Antibody variants against human PPT2

The target is human lysosomal thioesterase PPT2: SYKPVIVVHGLFDSSYSFRHLLEYINETHPGTVVTVLDLFDGRESLRPLWEQVQGFREAVVPIMAKAPQGVHLICYSQGGLVCRALLSVMDDHNVDSFISLSSPQMGQYGDTDYLKWLFPTSMRSNLYRICYSPWGQEFSICNYWHDPHHDDLYLNASSFLALINGERDHPNATVWRKNFLRVGHLVLIGGPDDGVITPWQSSFFGFYDANETVLEMEEQLVYLRDSFGLKTLLARGAIVRCPMAGISHTAWHSNRTLYETCIEPWLS

The starting antibody Fv, numbered sequentially along its heavy (H:) and light (L:) chains, is: VH: QVQLVQSGAEVKKPGSSVKVSCKASGGTFSLYAISWVRQAPGQGLEYLGWIIPMFGIAHYNEKFKGRVTITADKSTSTAYMELSSLRSEDTAVYYCARGLGFTDDWEGYFDYWGQGTMVTVSS VL: DVVMTQSPLSLPVTLGQPASISCRSSQSLVVRHANTHLYWFQQRPGQSPRRLIYKVSNLDSGVPDRFSGSGSGTDFTLKISRVEAEDVGVYYCMQATHRPWTFGQGTKLEIK

In silico complex, binder last:
């Protein structure tokens, strides 16, 4: 039989969005127990990411306990950050495949339709004023906002991303790295036509330098210093990169070709 | 110029609830945090919670979680604080105050205060 | 919760003389590379609180320059170089670095 699959949704999202993904899994892996976690739905997805991590942790513990041979995570958009933090804080997780579906793993710095809708009077160049304040860090979007032009503020103010990336010294860094490295495979999915994740290479741990030139994963300090285990995972052959063009942000979980190419092979 | 105008004084019985309003003018309502703070007679200030109307999600001081509900109506530029299961020790002046804005003015921590609403809880 | 402790709680002062109010936090308010979110408010009799000083030492618009704020870490001070009659009231410090945001217990300034 197949390992259970746990699905974690993204910003302004809910469990209903994954109905097509559930259908695909049922067709190719019949009998697989799939749980789409129905927590922090809609506007509740704006709550601080550490609150979300705590809530999702409580929900996954019984599922993992019933599956001693392991589980898989499929984590979409903002949900991929929740899942990565989860893997860091749980010393007893049994995740085999962590499938990150177009997630802003190195952060977000984009004037997207979502940003314009949420902050109609602010542009990406000014959002650091809000996000790098204690009040701004009370919102999930600001927990992974990564302004490449204000790196000192990011490193100091980020209550979430700078910590789980090991970009700021903290007492749990070594333990979090050890826990994350227990994952069997890290499957990175994203693409240039996403339209929301900015830069789209954030889904592959790439990000802007100060000139807004994208540096790929292997050029990032967090990779080079192996701050949370990316270099170790790559050396083990545990990182799978699956880019796909032509898919918009809301279509990743409803594209059959994407599923068959990038997700299905990892659902043992 | 920013103004915060609160609803009038209220007298309530123990066990009931009260809902205090805070109408903002002279600024962008939906983009600024509205915080609620109370002051019992002869006592200091106590923080209750806050909301940014654009997001519609309130944050609460854990001491009051479960009894306080903070909401906002963008169409009327009005924030509300409702306190339930009232007790005599809830007698206080309740203030709204403007906090951080999601605008270029990030220095706005508690820069404008409402006039206060006296809530008296007596049997 | 971070406890903010003010000293003194009652401060009688002669007109024209200096006044100093201490505020101590139970935890450090220093965050590396960030502003310290320590604020001072004045509440005149019968009025709402008014912000005097934001982020330790910055005077708010319209606040006389006889007011000043200083400090770091856990120890902060509000000073009035020459007390005037309109300075009568209660002064509060507040921290917004740690949740929940908390106020000091207040210092009542009175003219002798």
């Amino acid at each position: 039989s197949y390992k259970p699959v746990i699905v974690v949704h993204g910003l302004f999202d809910s469990s209903y969005s994954f109905r097509h993904l559930l259908e695909y899994i049922n067709e190719t892996h019949p009998g697989t127990v799939v749980t789409v976690l129905d927590l922090f739905d809609g506007r509740e997805s704006l709550r601080p990411l550490w609150e979300q991590v705590q809530g999702f942790r409580e929900a996954v513990v019984p599922i993992m306990a019933k599956a001693p041979q392991g589980v898989h995570l499929i984590c979409y958009s903002q949900g991929g950050l929740v899942c990565r933090a989860l893997l860091s804080v749980m010393d007893d997780h049994n995740v085999d495949s962590f499938i990150s579906l177009s997630s802003p793993q190195m952060g977000q710095y984009g004037d997207t339709d979502y940003l314009k809708w949420l902050f109609p009077t602010s542009m990406r160049s000014n959002l650091y004023r809000i996000c790098y304040s204690p009040w701004g860090q009370e919102f999930s979007i600001c927990n992974y906002w990564h302004d490449p032009h204000h790196d000192d503020l990011y490193l100091n103010a980020s209550s979430f991303l700078a910590l789980i990336n090991g970009e700021r010294d903290h007492p749990n860094a070594t333990v979090w790295r050890k826990n994350f490295l227990r994952v069997g495979h890290l499957v990175l999915i994203g693409g240039p036509d996403d339209g929301v994740i900015t830069p789209w290479q954030s889904s592959f741990f790439g990000f802007y330098d100060a000139n807004e030139t994208v540096l790929e994963m292997e050029e990032q300090l967090v990779y080079l210093r192996d701050s949370f285990g990316l270099k170790t995972l790559l050396a083990r052959g545990a990182i799978v990169r699956c880019p796909m063009a032509g898919i918009s942000h809301t279509a990743w979980h409803s594209n059959r070709t994407l599923y068959e190419t990038c997700i299905e092979p990892w659902l043992s | 110029q920013v103004q915060l105008v609160q609803s009038g004084a209220e007298v309530k019985k123990p066990g009931s609830s009260v809902k205090v309003s805070c109408k903002a003018s002279g600024g962008t309502f939906s983009l600024y945090a509205i915080s609620w703070v109370r002051q019992a007679p002869g006592q200091g200030l106590e923080y209750l919670g806050w909301i940014i109307p654009m997001f519609g999600i309130a944050h609460y001081n854990e001491k009051f979680k479960g009894r306080v509900t903070i909401t906002a109506d963008k169409s009327t530029s009005t924030a509300y604080m409702e306190l339930s299961s009232l007790r005599s020790e809830d007698t206080a002046v309740y203030y709204c105050a403007r906090g951080l804005g999601f605008t270029d003015d990030w220095e706005g921590y508690f820069d404008y205060w409402g006039q206060g609403t006296m809530v008296t809880v007596s049997s | 919760d971070v406890v903010m402790t003010q000293s003194p709680l009652s401060l009688p002062v002669t007109l024209g003389q200096p006044a100093s109010i201490s505020c101590r936090s139970s935890q450090s308010l220093v965050v590396r590379h960030a502003n310290t979110h320590l604020y001072w408010f004045q509440q005149r009799p019968g009025q709402s609180p008014r912000r005097l000083i934001y982020k330790v030492s910055n005077l708010d618009s319209g606040v006389p320059d006889r007011f000043s704020g200083s400090g770091s870490g856990t120890d902060f001070t509000l000073k009035i170089s020459r007390v005037e009659a309109e300075d009568v009231g209660v002064y509060y410090c507040m921290q917004a670095t740690h949740r929940p945001w908390t106020f000091g217990q207040g210092t009542k300034l009175e003219i002798k």

All structures and binding outcomes here are computed predictions, with no experimental measurements behind them.

Trial 1. Might the variant with H:Ile52 to Met and L:Arg99 to Asn be expected to bind PPT2 more poorly than the start?

Result: Yes, poorer binding is expected. Neither design settles into a reliable pose, so contacts cannot explain the drop. The start remains the reference, the best design so far, on which each trial builds.

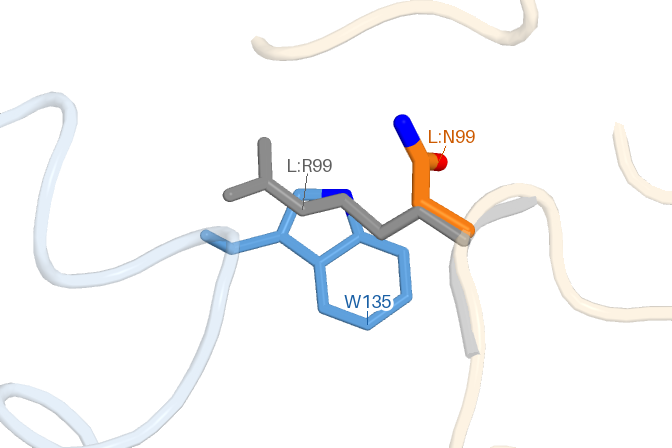
L:Arg99 to Asn near target Trp135, with the old binder overlaid on the new pose, the old side chain gray, the new one orange and target residues blue. Throughout, dashed lines are the polar contacts of just the one model drawn; some don't hold up in repeat predictions, and the text doesn't count them.

Trial 2. How do H:Phe55 to Ser and L:Val31 to Trp change affinity for the target?

Result: They are predicted to lower it. One change removes an aromatic ring and the other adds a bulky side chain, but there is still no trustworthy pose to interpret. Neither is kept.

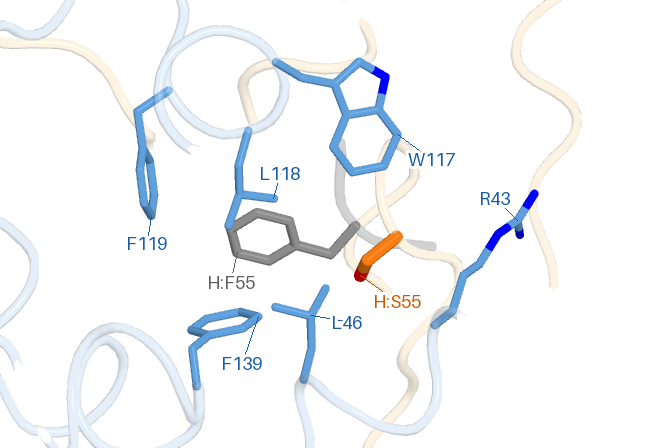
H:Phe55 to Ser, with target Arg43, Leu46, Trp117, Leu118, Phe119 and Phe139.

Trial 3. Will H:Leu31 to Tyr and L:Val31 to Tyr let the binder engage the target more strongly?

Result: Yes, far more strongly, by prediction. A credible pose now appears, with H:Tyr31 resting on target Pro120. L:Tyr31 lies against target Ser133, Pro134 and Ala157 and hydrogen-bonds to the Ala157 backbone. Aromatic rings stack well on proline, which may help at both sites, though the credit cannot be divided. Both changes enter the reference.

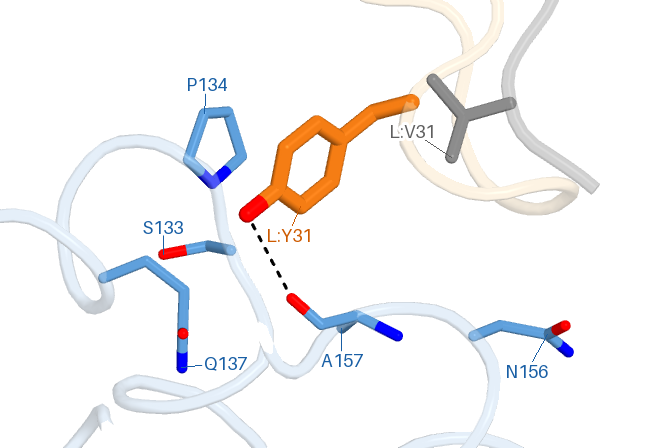
L:Val31 to Tyr, with target Ser133, Pro134, Gln137, Asn156 and Ala157.

Trial 4. Can you tell whether L:His37 to Met improves affinity?

Result: No, predicted affinity drops sharply. Histidine sits against target Pro134, and methionine keeps that contact while also reaching Trp135. Other light-chain contacts form, but H:Phe55 leaves target Leu46. These shifts do not readily explain so large a loss. Histidine stays.

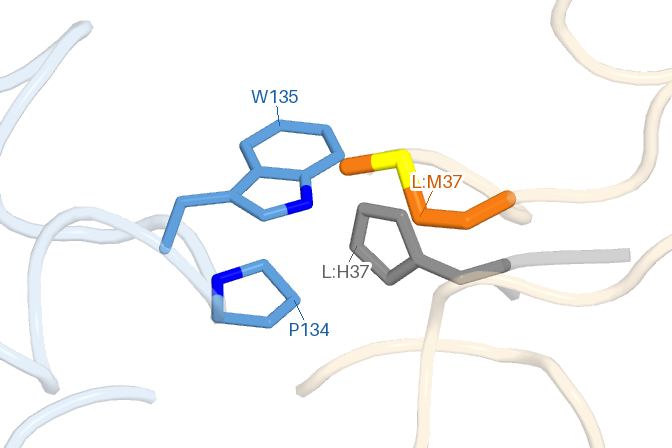
L:His37 to Met, with target Pro134 and Trp135.

Trial 5. Might the L:His37 to Phe variant be expected to bind more poorly?

Result: Probably yes, though the prediction is uncertain. Phenylalanine meets target Pro134 as histidine does. Elsewhere, contacts come and go, including the loss of the H:Met54 backbone hydrogen bond to target Arg43. Both replacements tried here are nonpolar, so histidine's polarity or shape may matter. The reference stands.

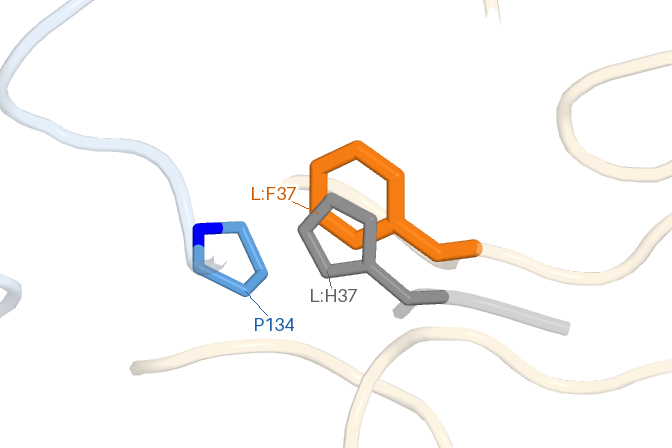
L:His37 to Phe, with target Pro134.

Trial 6. How does L:His33 to Thr change affinity?

Result: It is predicted to raise it. Histidine leans on target Asn156, whereas threonine nestles against Tyr132, Leu153 and Ala157, a largely nonpolar patch that may suit its methyl group. L:Tyr31 also gains a hydrogen bond to the target Ser133 backbone, and L:Trp101 meets target Trp135. Threonine joins the reference.

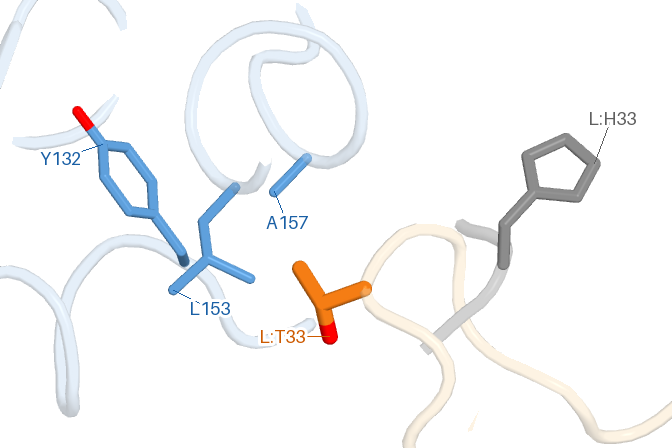
L:His33 to Thr, with target Tyr132, Leu153 and Ala157 and the old binder overlaid on the new pose.

Trial 7. Will H:Leu100 to Tyr and L:Trp101 to Met let the binder engage PPT2 more strongly?

Result: No, much weaker binding is predicted. Both positions still touch target Trp135, and the tyrosine adds hydrogen bonds to target Ser133 and the Ile130 backbone. However, the binder's CDR-H2 loop gives up contacts with target Arg47, Glu138 and Phe139. Extra bulk at H:100 or the missing ring at L:101 could be responsible. Both changes are dropped.

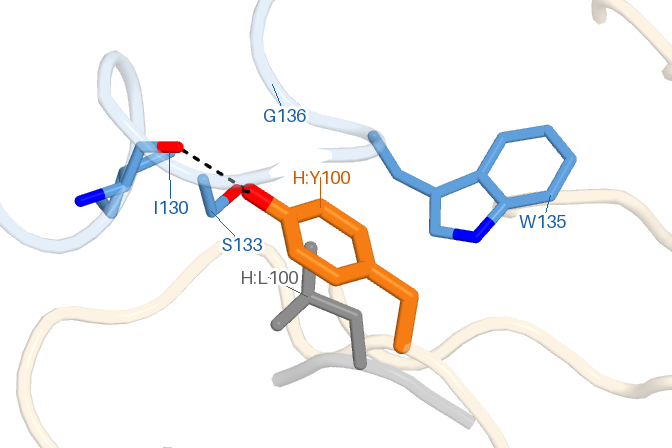
H:Leu100 to Tyr, with target Ile130, Ser133, Trp135 and Gly136.

Trial 8. Could you say whether L:Thr33 to Trp improves affinity?

Result: No, computed affinity is about steady. Tryptophan keeps target Tyr132 and Ala157 and trades Leu153 for Ser133, Pro134 and Gln137, while L:Tyr31 loses its hydrogen bond to target Ser133. The site seems to have room for a large ring without rewarding it. Threonine stays.

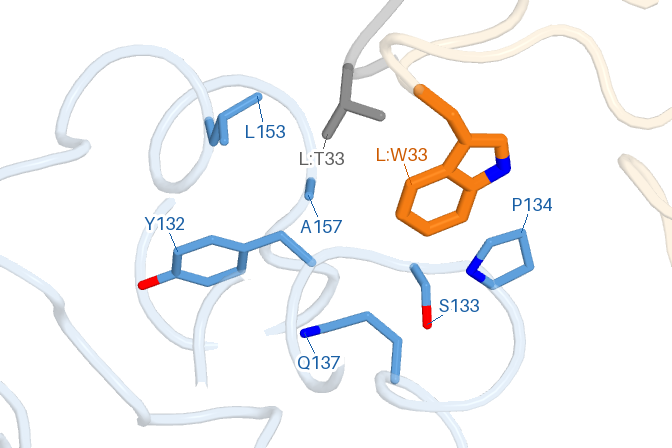
L:Thr33 to Trp, with target Tyr132, Ser133, Pro134, Gln137, Leu153 and Ala157.

Trial 9. Might the H:Leu100 to Arg variant be expected to bind more poorly?

Result: Yes, far poorer binding is expected. Leucine presses against target Trp135, but arginine finds no lasting partner. Hydrogen bonds from H:Tyr31 to target Trp117 and from H:Met54 to target Arg43 also disappear. A long, charged side chain appears ill suited to this nonpolar spot, and the reference is unchanged.

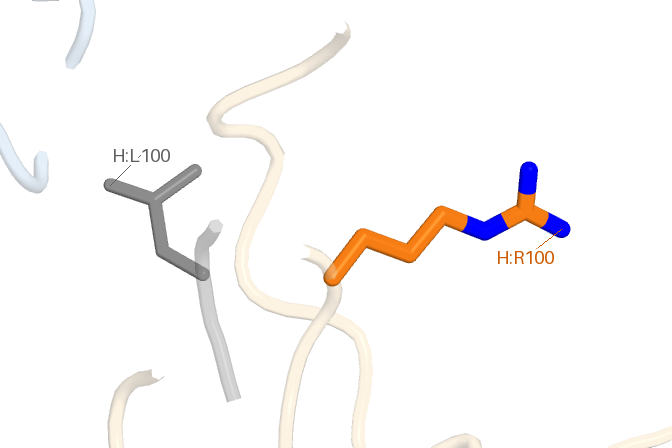
H:Leu100 to Arg, with the old binder overlaid on the new pose and no target residue near enough to draw.

Trial 10. How does L:Thr33 to Ser change affinity?

Result: It is predicted to lower it. Serine lets go of target Tyr132, Leu153 and Ala157 and only grazes Asn156. It lacks threonine's methyl group, which suggests that this group helps threonine hold the patch. The reference keeps threonine.

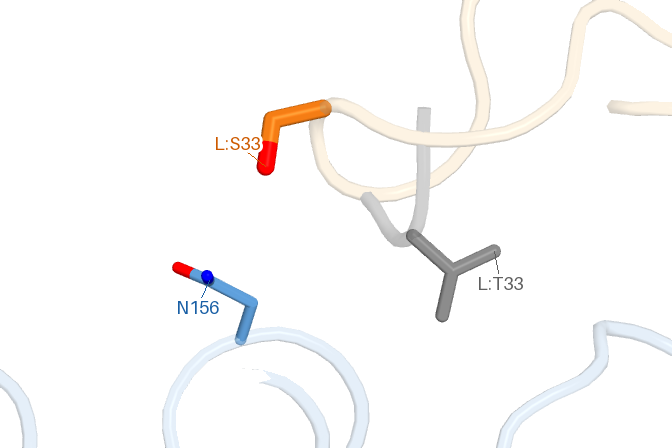
L:Thr33 to Ser, with target Asn156 and the old binder overlaid on the new pose.

Trial 11. Will L:Thr33 to Asp let the binder engage the target more strongly?

Result: No, it is expected to bind about as strongly. Aspartate lightly brushes threonine's partners, along with target Ser133 and Pro134, and new heavy-chain hydrogen bonds may offset the looser fit. Location may matter more than chemistry here: threonine, tryptophan and aspartate all reach target Tyr132 and Ala157, while histidine and serine meet only Asn156. The reference stands.

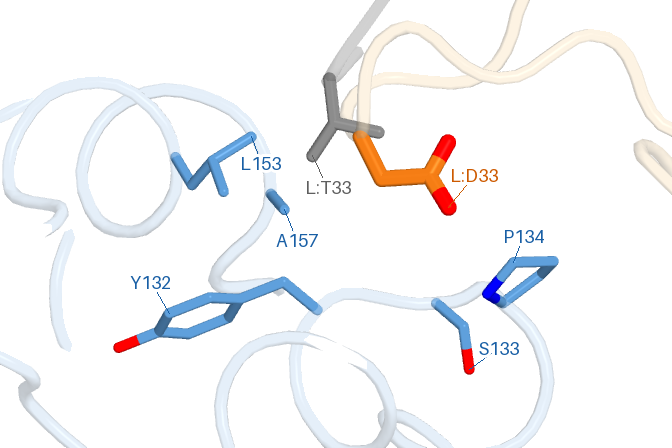
L:Thr33 to Asp, with target Tyr132, Ser133, Pro134, Leu153 and Ala157.

Trial 12. Can you tell whether H:His59 to Arg together with H:Leu100 to Pro improves affinity?

Result: Yes, predicted affinity improves. Histidine only skims target Glu138 and Phe139, whereas arginine rests on Pro48 and forms salt bridges with Glu51 and Glu138. These plausibly outweigh repulsion from nearby target Arg47. Proline preserves leucine's contact with target Trp135 and may stiffen CDR-H3, where H:Phe102 now reaches target Leu127 and Cys142. Neither change is tested alone, and both enter the reference.

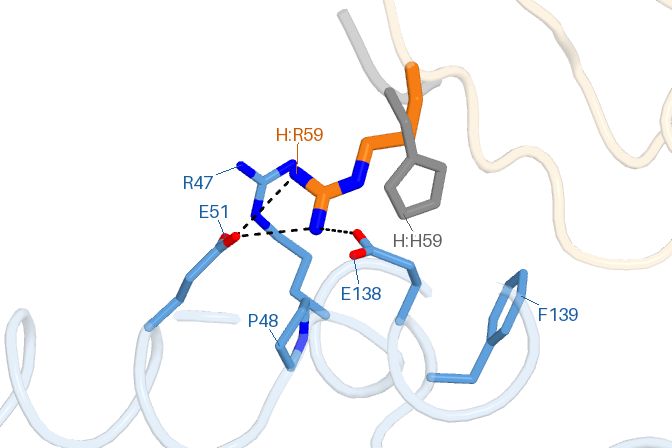
H:His59 to Arg, with target Arg47, Pro48, Glu51, Glu138 and Phe139.

Trial 13. Might the variant with H:Tyr31 to Met and H:Pro100 to Phe be expected to bind more poorly?

Result: Yes, much poorer binding is expected. Methionine retains target Phe119 and Pro120 but loses Leu118. Phenylalanine still touches target Trp135, yet H:Trp50 and H:Ile52 come away from it. As in trial 7, an aromatic ring at H:100 may displace CDR-H2, although the accompanying change could contribute. Neither is kept.

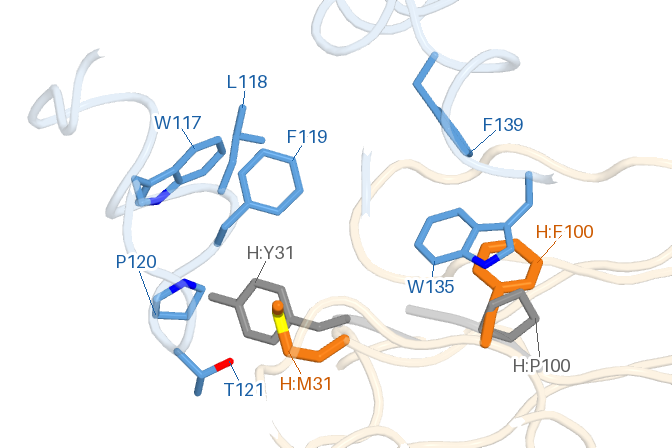
H:Tyr31 to Met and H:Pro100 to Phe, with target residues including Leu118, Phe119, Pro120 and Trp135.

Trial 14. How do H:Trp106 to Glu and L:Tyr31 to His change affinity?

Result: They are predicted to lower it. Glutamate keeps tryptophan's contact with target Arg129, without forming a salt bridge, and loses Ile130. Histidine stays against target Ser133 and Pro134 but lacks tyrosine's hydrogen bond to the Ala157 backbone. The H:Arg59 salt bridges vanish too. Any of these losses could matter, and the reference stands.

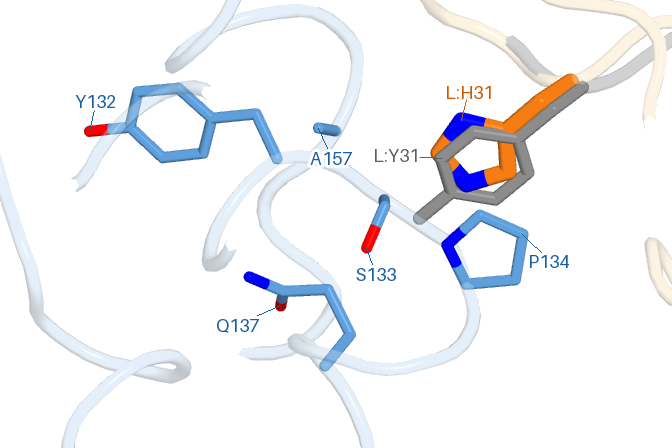
L:Tyr31 to His, with target Tyr132, Ser133, Pro134, Gln137 and Ala157.

The best design overall comes from trial 12 and is predicted to bind far better than the start. It carries H:Leu31 to Tyr, H:His59 to Arg, H:Leu100 to Pro, L:Val31 to Tyr and L:His33 to Thr.

Its sequence is: VH: QVQLVQSGAEVKKPGSSVKVSCKASGGTFSYYAISWVRQAPGQGLEYLGWIIPMFGIARYNEKFKGRVTITADKSTSTAYMELSSLRSEDTAVYYCARGPGFTDDWEGYFDYWGQGTMVTVSS VL: DVVMTQSPLSLPVTLGQPASISCRSSQSLVYRTANTHLYWFQQRPGQSPRRLIYKVSNLDSGVPDRFSGSGSGTDFTLKISRVEAEDVGVYYCMQATHRPWTFGQGTKLEIK

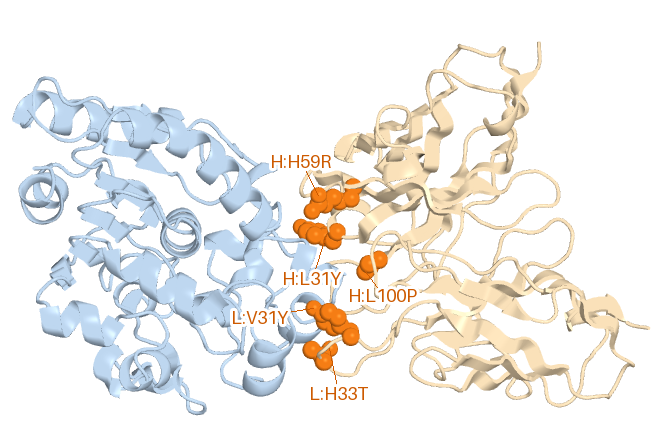
The whole final complex, with PPT2 pale blue, the binder pale orange and side chains that differ from the start as orange spheres.

The predictions favor a binder that surrounds target Trp135 and Phe139 with nonpolar side chains, here H:Trp50, H:Ile52, H:Phe55, H:Phe102 and L:Trp101, plus a modestly sized proline or leucine at H:100. Around this core, they favor tyrosines at H:31 and L:31 against target Pro120 and Pro134 respectively, histidine at L:37, and tryptophan at H:106 over target Arg129 and Ile130. L:33 does best with a residue that reaches the patch around target Ala157, as threonine does. Positive charge suits H:59 and L:99, where arginines pair with target Glu138, and H:Arg59 also with Glu51.

The predictions argue against arginine at H:100, serine or histidine at L:33, and methionine or probably phenylalanine at L:37. Aromatic rings at H:100 also look unfavorable, though that evidence comes only from paired changes.